Side-chain recognition between a minibinder and a bacterial Crp/Fnr family regulator

Target, a Crp/Fnr family transcriptional regulator: MSPDLLHYASYDIAQEAKKLLEPYLKPRRFRAGSLLWREGDTDGMLVSIVSGKVKIYRILPDGKEITIYVFGNGVVFGFMPFLDGAPYPANAQAIVDTDVLVMSRASLLQVIRKTPEVALVLIQHLSRRLREAFDQIERRSSRGTLAKVASALLSLLTEEDRQYAGHIITLPLPSRDFASLLGITPETFSRGITRLVEEEIVERMPGTNKFMIRDIKMLENVARLVAL

Starting binder, 88 residues: MSKPAKIYKKGYKKFKKENGLSDEKIKILDEILKKSLEKFTKNSNGENIVEDILEFYKDFREKAKSKGIDEEFVNELLTALYRELKKQ

Here is the predicted structure of the unmutated complex.
């Protein structure tokens, strides 16, 4: 699972859920070595660590144990199975005596039955985070690709050529090989070019592999947009 | 000489053999390749191999243009060099 996706889906949403549900969290203690849950359990539980450490791990088909995370003080986890009721994807075990604040999924359902407004607030938070996740994915993919394409086009210009608008460049390779050189697919290269054309930074010369540079400054700015 | 430069030299020898070039054109292209590879080897520090390759292509095309060599022919040559490099 991608570190960026896990960060987006679990950490920020879990912290917001904890803040919203804080009046309903209950203290609980897990002795060193005891399990919070096993892989495959469906009784979801939101956990906020007050003090201690929890190991998240899986046992592979060959019996080998792989540690995925070790969570410490202040970490909130377990949010996704807590909300959707899906089986836990890994085991959770206290590796020292660990004090937590918890809420079971069953308790969440009781809170929603008693106070339906909690469900509306949770839905609003999830919707906002989902929109932000889609925007981030689109921005990262589009900017990284666009920056590569723009930088490559700039590399075909001399320092002197960069001082004149309207300079025409020709790709030194067929588009497929040029995309290969850049480490992207021909389709991805084509989309990057189309984006530059739509933004009026370059102009494609029909029936050729030539491009006119309409806005050198903007091409330079796009080339500097490295996904951070 | 860097590994990409060695591969380009091999690809160039193959391209000359396959295209039946005049002695005069070979003399011009030999000089251009030699100078462009020297610049590529001198300036390349391995930090960004893609950028270094693009600089080589730009330099080669500029030198070829100054000697009156057709742009389409030059791009055909550079494509052959790239495809030889990609085989590695």
């Amino acid at each position: 699972m991608s570190p960026d996706l896990l960060h987006y889906a679990s950490y920020d949403i879990a912290q917001e859920a904890k803040k919203l549900l804080e009046p309903y969290l209950k203290p609980r203690r897990f002795r060193a070595g005891s399990l919070l849950w096993r892989e495959g359990d469906t009784d979801g539980m939101l956990v906020s660590i007050v003090s201690g450490k929890v190991k998240i791990y899986r046992i592979l088909p060959d019996g080998k144990e792989i540690t995925i995370y070790v969570f410490g003080n202040g970490v909130v986890f377990g949010f996704m199975p807590f909300l959707d009721g899906a089986p836990y994807p890994a085991n959770a075990q206290a590796i020292v005596d660990t004090d937590v604040l918890v809420m079971s999924r069953a308790s969440l359902l009781q809170v929603i039955r008693k106070t339906p407004e909690v469900a509306l607030v949770l839905i609003q938070h999830l919707s906002r985070r989902l929109r932000e996740a889609f925007d981030q994915i689109e921005r990262r993919s589009s900017r990284g690709t666009l920056a590569k394409v723009a930088s490559a086009l700039l590399s075909l210009l001399t320092e002197e050529d960069r001082q004149y608008a309207g300079h025409i460049i020709t790709l030194p390779l067929p588009s497929r090989d040029f995309a290969s050189l850049l480490g992207i697919t021909p389709e991805t290269f084509s989309r990057g070019i189309t984006r530059l054309v739509e933004e009026e930074i370059v102009e494609r010369m029909p029936g050729t592999n030539k491009f006119m540079i309409r806005d050198i400054k903007m091409l330079e700015n796009v080339a500097r947009l490295v996904a951070l | 000489m860097s590994k990409p430069a060695k591969i380009y030299k091999k690809g160039y020898k193959k391209f000359k053999k396959e295209n039946g070039l005049s002695d005069e054109k070979i003399k011009i292209l030999d000089e251009i390749l030699k100078k462009s590879l020297e610049k590529f080897t001198k300036n390349s520090n391995g930090e960004n191999i893609v950028e270094d390759i693009l600089e080589f292509y730009k330099d080669f095309r500029e030198k070829a243009k100054s000697k009156g060599i057709d742009e389409e022919f030059v791009n055909e040559l550079l494509t052959a060099l790239y495809r030889e490099l990609k085989k590695q």

The site spans two helical stretches of the target, around Ala152 to Leu156 and Asp177 to Leu182, together with Thr170 on a strand and the loop from Leu171 to Pro174. It offers nonpolar side chains, accessible backbone groups and a few charges, and the binder meets it with helices 3 and 4. All structures and binding effects described here are computed, and none is measured. Each step modifies the baseline, meaning the best design so far.

1. L54Q and Y82F are made together. The binder's Leu54 rests against target Ala152, Ser155, Phe178 and Leu181. Its Tyr82 lies against target Leu173, Asp177, Ser180 and Leu181, hydrogen bonding to Ser180 and the Leu181 backbone. If you make both mutations, predicted binding goes down, and the baseline stands. The variant cannot be placed reliably on the target. Glutamine brings an amide to a largely nonpolar patch and phenylalanine lacks the tyrosine hydroxyl, so either could be responsible.

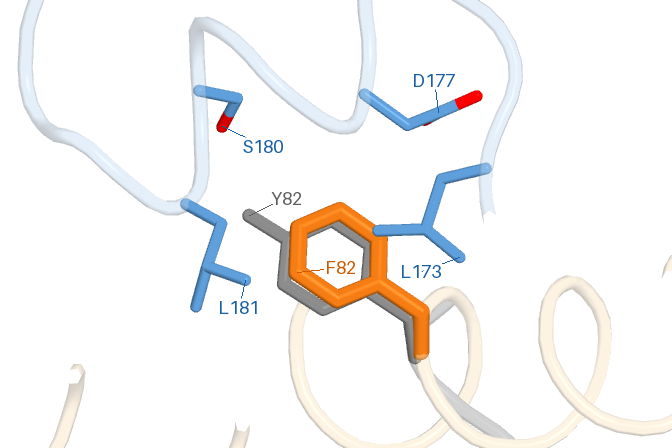
Y82F near target Leu173, Asp177, Ser180 and Leu181, with the variant laid onto the earlier design's pose; the old side chain is gray, the new one orange and the target's residues blue. In every panel, a dashed line is a polar contact in that particular model; the text goes by what most predictions agree on, which may be fewer bonds.

2. R61S, N75F and T79Y alter the residues facing the target's Thr170 to Pro174 stretch. Binder Arg61 and Asn75 hydrogen bond to the backbone of target Thr170 and Leu171, respectively, and both touch Pro172, while binder Thr79 meets target Pro174. If these mutations are made, the binder is expected to bind worse, so none is kept. No dependable binding geometry emerges. The aromatic rings may crowd the loop, or serine may be too short to reach it, but this step cannot separate those effects.

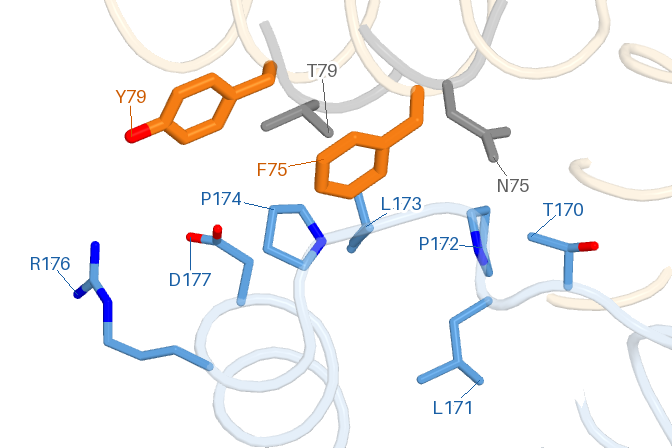
N75F and T79Y beside target Thr170 to Pro174, Arg176 and Asp177, with the variant laid onto the earlier design's pose.

3. N75I is made alone, replacing the binder asparagine that touches target Pro172 and hydrogen bonds to the Leu171 backbone. The variant's affinity is estimated to be higher than the baseline's, and it becomes the new baseline. Ile75 gives up the hydrogen bond and nestles against target Pro172 and Leu173, while binder Arg61 loses touch with Pro172. Covering nonpolar surface is probably worth more here than an amide hydrogen bond, which water can also supply.

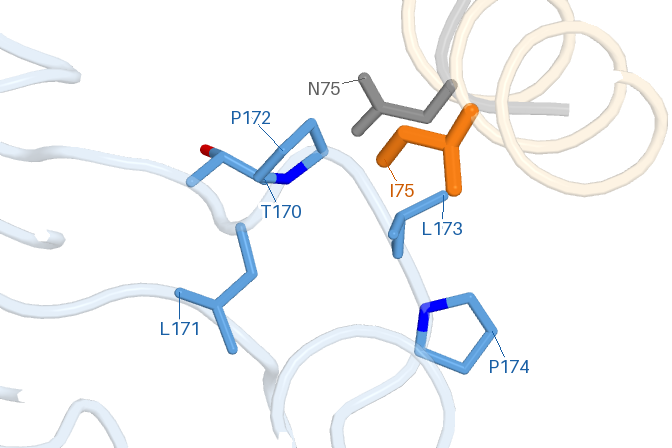
N75I and the target stretch from Thr170 to Pro174.

4. V50P changes a valine in binder helix 3 that only grazes target Leu181 and Leu182. Placed in the baseline, it shifts predicted binding unfavorably and is dropped. Pro50 still brushes Leu181, so the contacts say little about the decline. Proline has no backbone NH and may disturb the helix that presents binder Ile53, Leu54 and Tyr57 to the target.

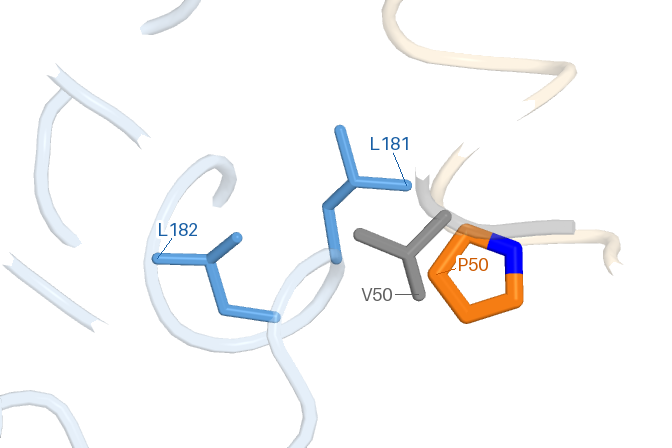
V50P next to target Leu181 and Leu182.

5. P4I, K17R and E55R come as a group. Binder Pro4 and Lys17, in helix 1, have no persistent contact with the target, and Glu55, in helix 3, only skims target Ser155. Swap in all three and the design ends up a stronger binder in the model, so they are carried forward. None of the new residues holds a lasting target contact, which leaves the gain unexplained. An effect on the binder's fold or overall charge is possible, and no one mutation can be credited.

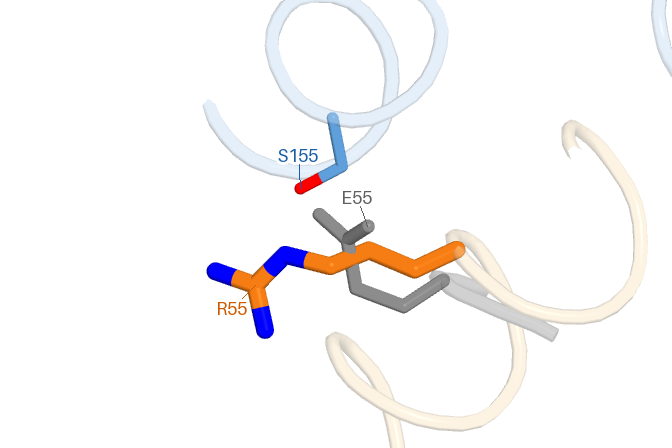
E55R with target Ser155.

6. R83L replaces the arginine in binder helix 4 that forms a salt bridge with target Asp177. With it in place, the binder is predicted to bind far worse, and Arg83 stays. The model no longer settles on a bound arrangement. Leucine cannot pair with a carboxylate, and the size of the loss suggests that this charge pair helps fix helix 4 on the target.

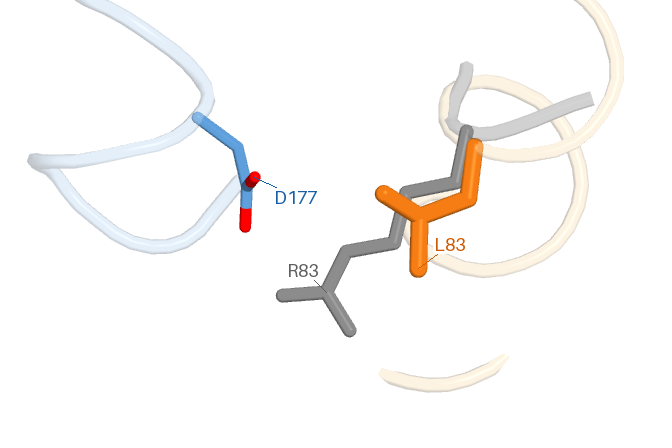
R83L opposite target Asp177.

7. R61F replaces the binder arginine that hydrogen bonds to the backbone of target Thr170. If you make this mutation, computed binding stays about where it was, and the baseline is unchanged. Phe61 leans on Thr170, and binder Ile75 gains contact with target Pro174. Hydrogen bonds also disappear from binder Lys58 to the target's Leu157 backbone and from binder Glu71 to Thr170. The added nonpolar contact may roughly offset the polar losses.

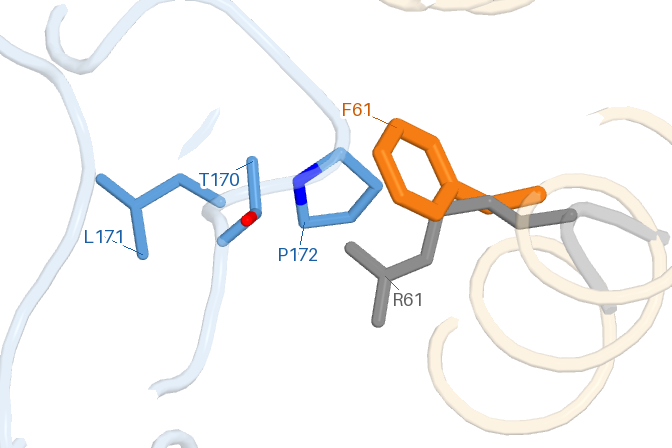
R61F beside target Thr170, Leu171 and Pro172.

8. Y82L removes the binder ring that spans target Leu173, Asp177, Ser180 and Leu181, along with its hydrogen bonds to the last two. If it is made, the binder is expected to bind much more weakly, so the tyrosine is retained. The variant finds no trustworthy placement. Nonpolar character alone seems insufficient here, as leucine has neither the ring's reach and flat face nor its hydroxyl.

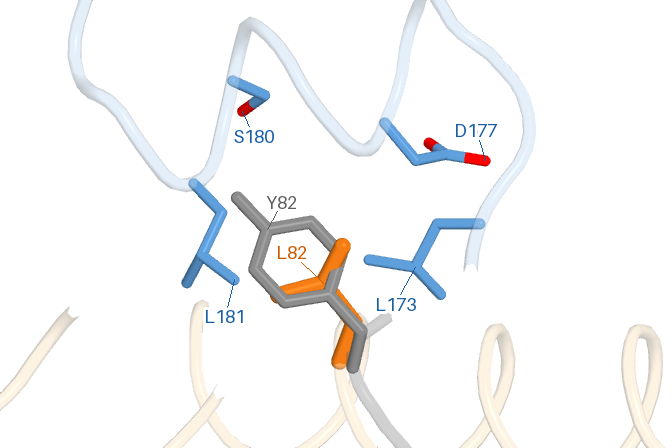
Y82L among target Leu173, Asp177, Ser180 and Leu181.

9. K58R exchanges one positive residue for another in binder helix 3. Lys58 lies along target Leu156 and Leu157 and hydrogen bonds to the Leu157 backbone. The variant's estimated affinity exceeds the baseline's, and Arg58 is adopted. It keeps those interactions, adds a hydrogen bond to the target's Ser155 backbone and reaches Thr158. The broad guanidinium group can bridge neighboring carbonyls, which probably explains the gain, even though binder Glu62 now sits near the similarly charged target Asp161.

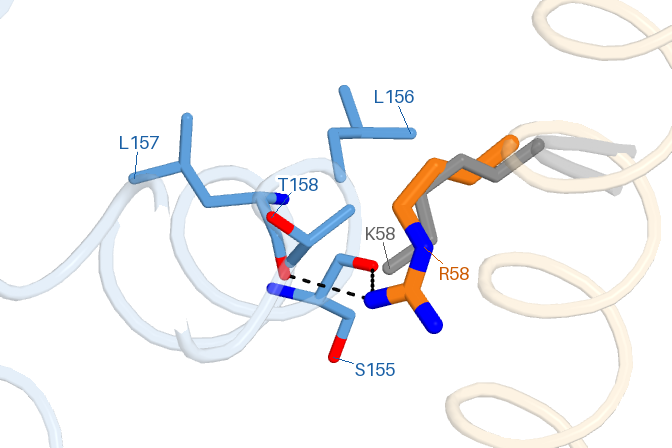
K58R along target Ser155, Leu156, Leu157 and Thr158.

10. R61I and K86Q alter two binder residues that hydrogen bond to the target, Arg61 to the Thr170 backbone and Lys86 to Ser180. Placed in the baseline, the pair shifts modelled binding favorably, and both are kept. Ile61 trades its predecessor's hydrogen bond for contact with target Pro172, Gln86 preserves the bond to Ser180, and binder Glu71 lets go of Thr170. More nonpolar cover for Pro172 is an appealing explanation, but the change at position 86 may contribute too.

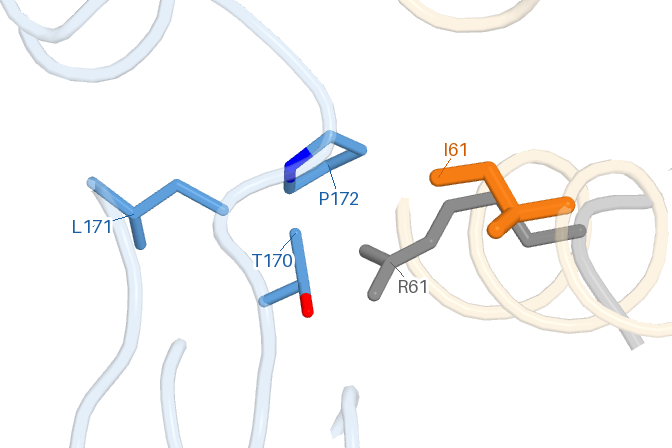
R61I with target Thr170, Leu171 and Pro172.

11. I69V shortens a binder loop residue that has no regular contact with the target. Swap it in and the design is predicted to bind much like the baseline, which keeps Ile69. Val69 also stays clear of the target, and losing a methyl group away from the interface apparently matters little.

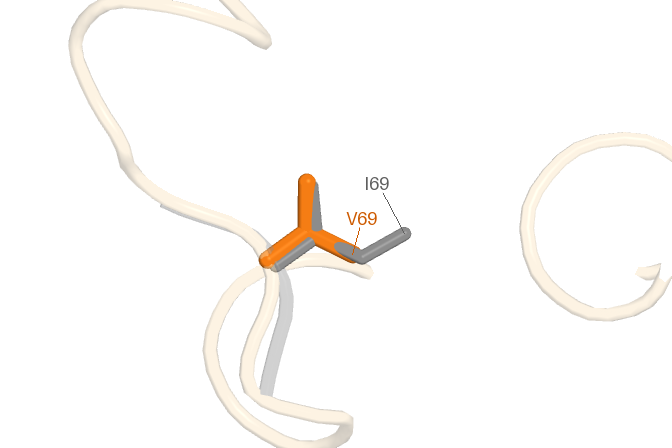
I69V, with no target residue close enough to be drawn.

12. V50A and Y57L reduce two side chains on binder helix 3. Val50 lightly touches target Leu181 and Leu182, while Tyr57 presses against target Pro172 and Leu173. With both mutations in place, predicted binding is far weaker, and neither is kept. The complex has no reliable modelled geometry. Loss of the ring over the target loop is the likelier cause, given how marginal Val50's contacts are, but the alanine cannot be ruled out.

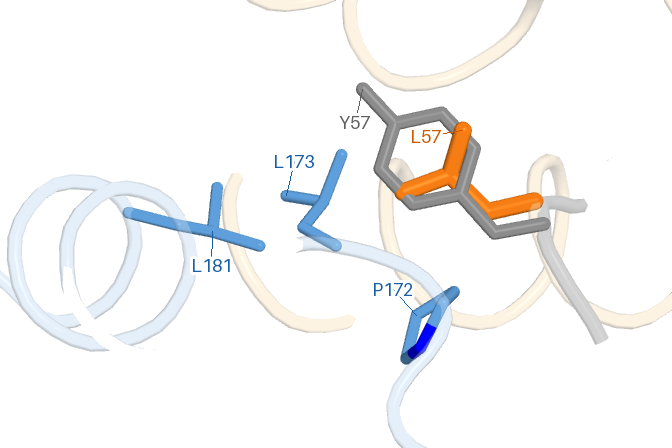
Y57L near target Pro172, Leu173 and Leu181.

13. I61F puts a ring in place of the binder isoleucine that contacts target Pro172. If you make this mutation, predicted binding falls, so Ile61 remains. Phe61 again lies against target Thr170 and leaves Pro172. New contacts from binder Tyr57 to target Leu181 and from binder Ile75 to target Pro174 do not compensate. Phenylalanine roughly matches arginine in step 7 but trails isoleucine here, suggesting that a fit against Pro172 counts for more than bulk.

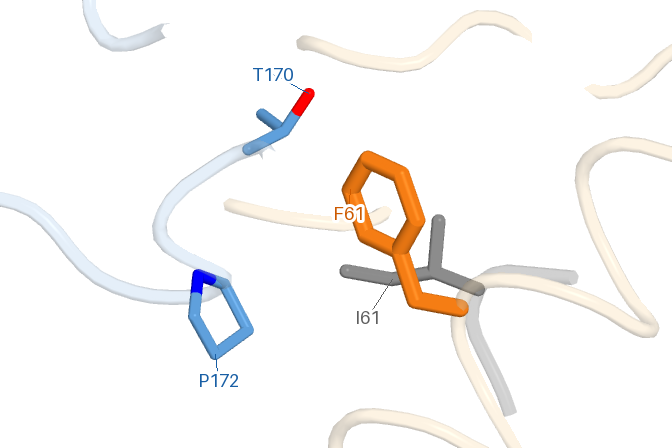
I61F beside target Thr170 and Pro172.

14. Y57F, L78V and Y82F remove two hydroxyls and shorten a leucine. Binder Tyr57 covers target Pro172 and Leu173, which binder Leu78 just reaches. Binder Tyr82 contacts target Leu173, Asp177, Ser180 and Leu181, with hydrogen bonds to the last two. If these mutations are made, the binder is expected to bind far worse, and all are discarded. Both rings keep their neighbors and Val78 remains peripheral, but Phe82 makes no hydrogen bonds. Binder Ile75 also loses Pro172 and Leu173, while binder Val50 settles against Leu181. The missing hydroxyl at position 82 is a suspect, as in step 1, though loosened packing around the loop could matter as well.

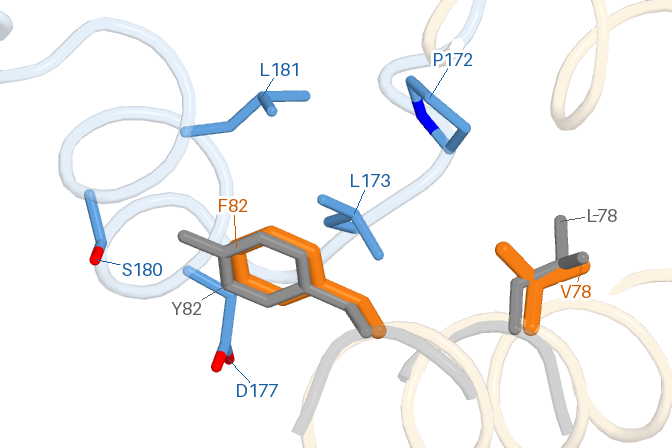
Y82F and L78V with target Pro172, Leu173, Asp177, Ser180 and Leu181.

15. R58E and I61V reverse a charge and trim a side chain. Binder Arg58 runs along target Leu156 to Thr158, hydrogen bonding to the Ser155 and Leu157 backbone, and binder Ile61 contacts target Pro172. The variant's affinity is estimated to be far below the baseline's, and it is set aside. Glu58 touches only Leu156, Val61 scarcely reaches Pro172, and binder Glu51 loses a hydrogen bond to target Ser151. A carboxylate cannot donate hydrogen bonds to carbonyls, which probably accounts for part of the loss, and the shorter valine may add to it.

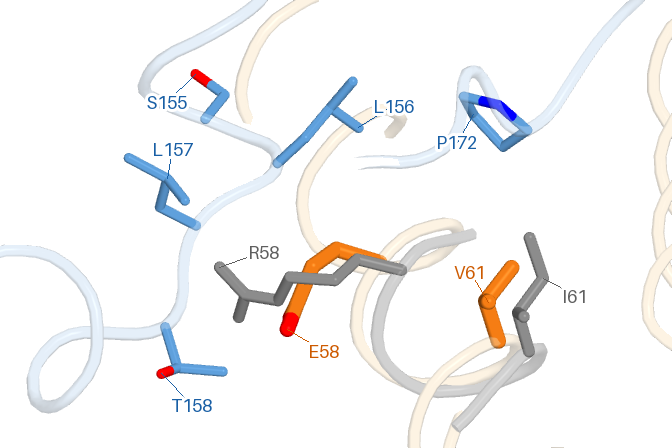
R58E and I61V facing target Ser155 to Thr158 and Pro172.

The best design is the baseline from step 10, carrying P4I, K17R, E55R, K58R, R61I, N75I and K86Q. It is predicted to bind far better than the starting binder, with a confidently modelled interface.

Final binder: MSKIAKIYKKGYKKFKRENGLSDEKIKILDEILKKSLEKFTKNSNGENIVEDILRFYRDFIEKAKSKGIDEEFVIELLTALYRELQKQ

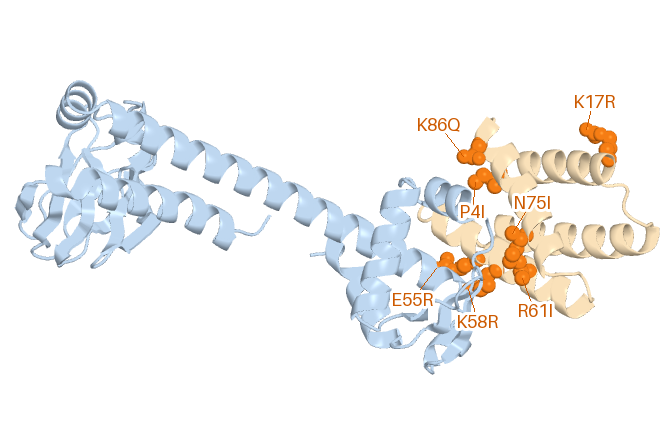
The final complex, with the target pale blue, the binder pale orange and the side chains that differ from the start as orange spheres.

Against this target, the predictions favor a nonpolar center flanked by specific polar interactions. The target's Pro172 and Leu173 are best covered by isoleucines at binder positions 61 and 75 alongside Tyr57, while binder Ile53 and Leu54 meet the patch around target Leu181. The support for Leu54 and Tyr57 comes from contacts and combined mutations only. On the flanks, the predictions favor binder Arg58 for the target's Ser155 and Leu157 backbone, Arg83 for target Asp177, and Tyr82, whose ring and hydroxyl both engage the region around target Ser180 and Leu181. Either lysine or glutamine at binder position 86 can hydrogen bond to Ser180.

The predictions argue against leucine at binder positions 82 and 83, proline at 50, and phenylalanine in place of Ile61. Less certainly, because other mutations accompany them, they also disfavor a polar residue at 54, loss of the ring at 57, an acidic residue at 58 and removal of the hydroxyl at 82.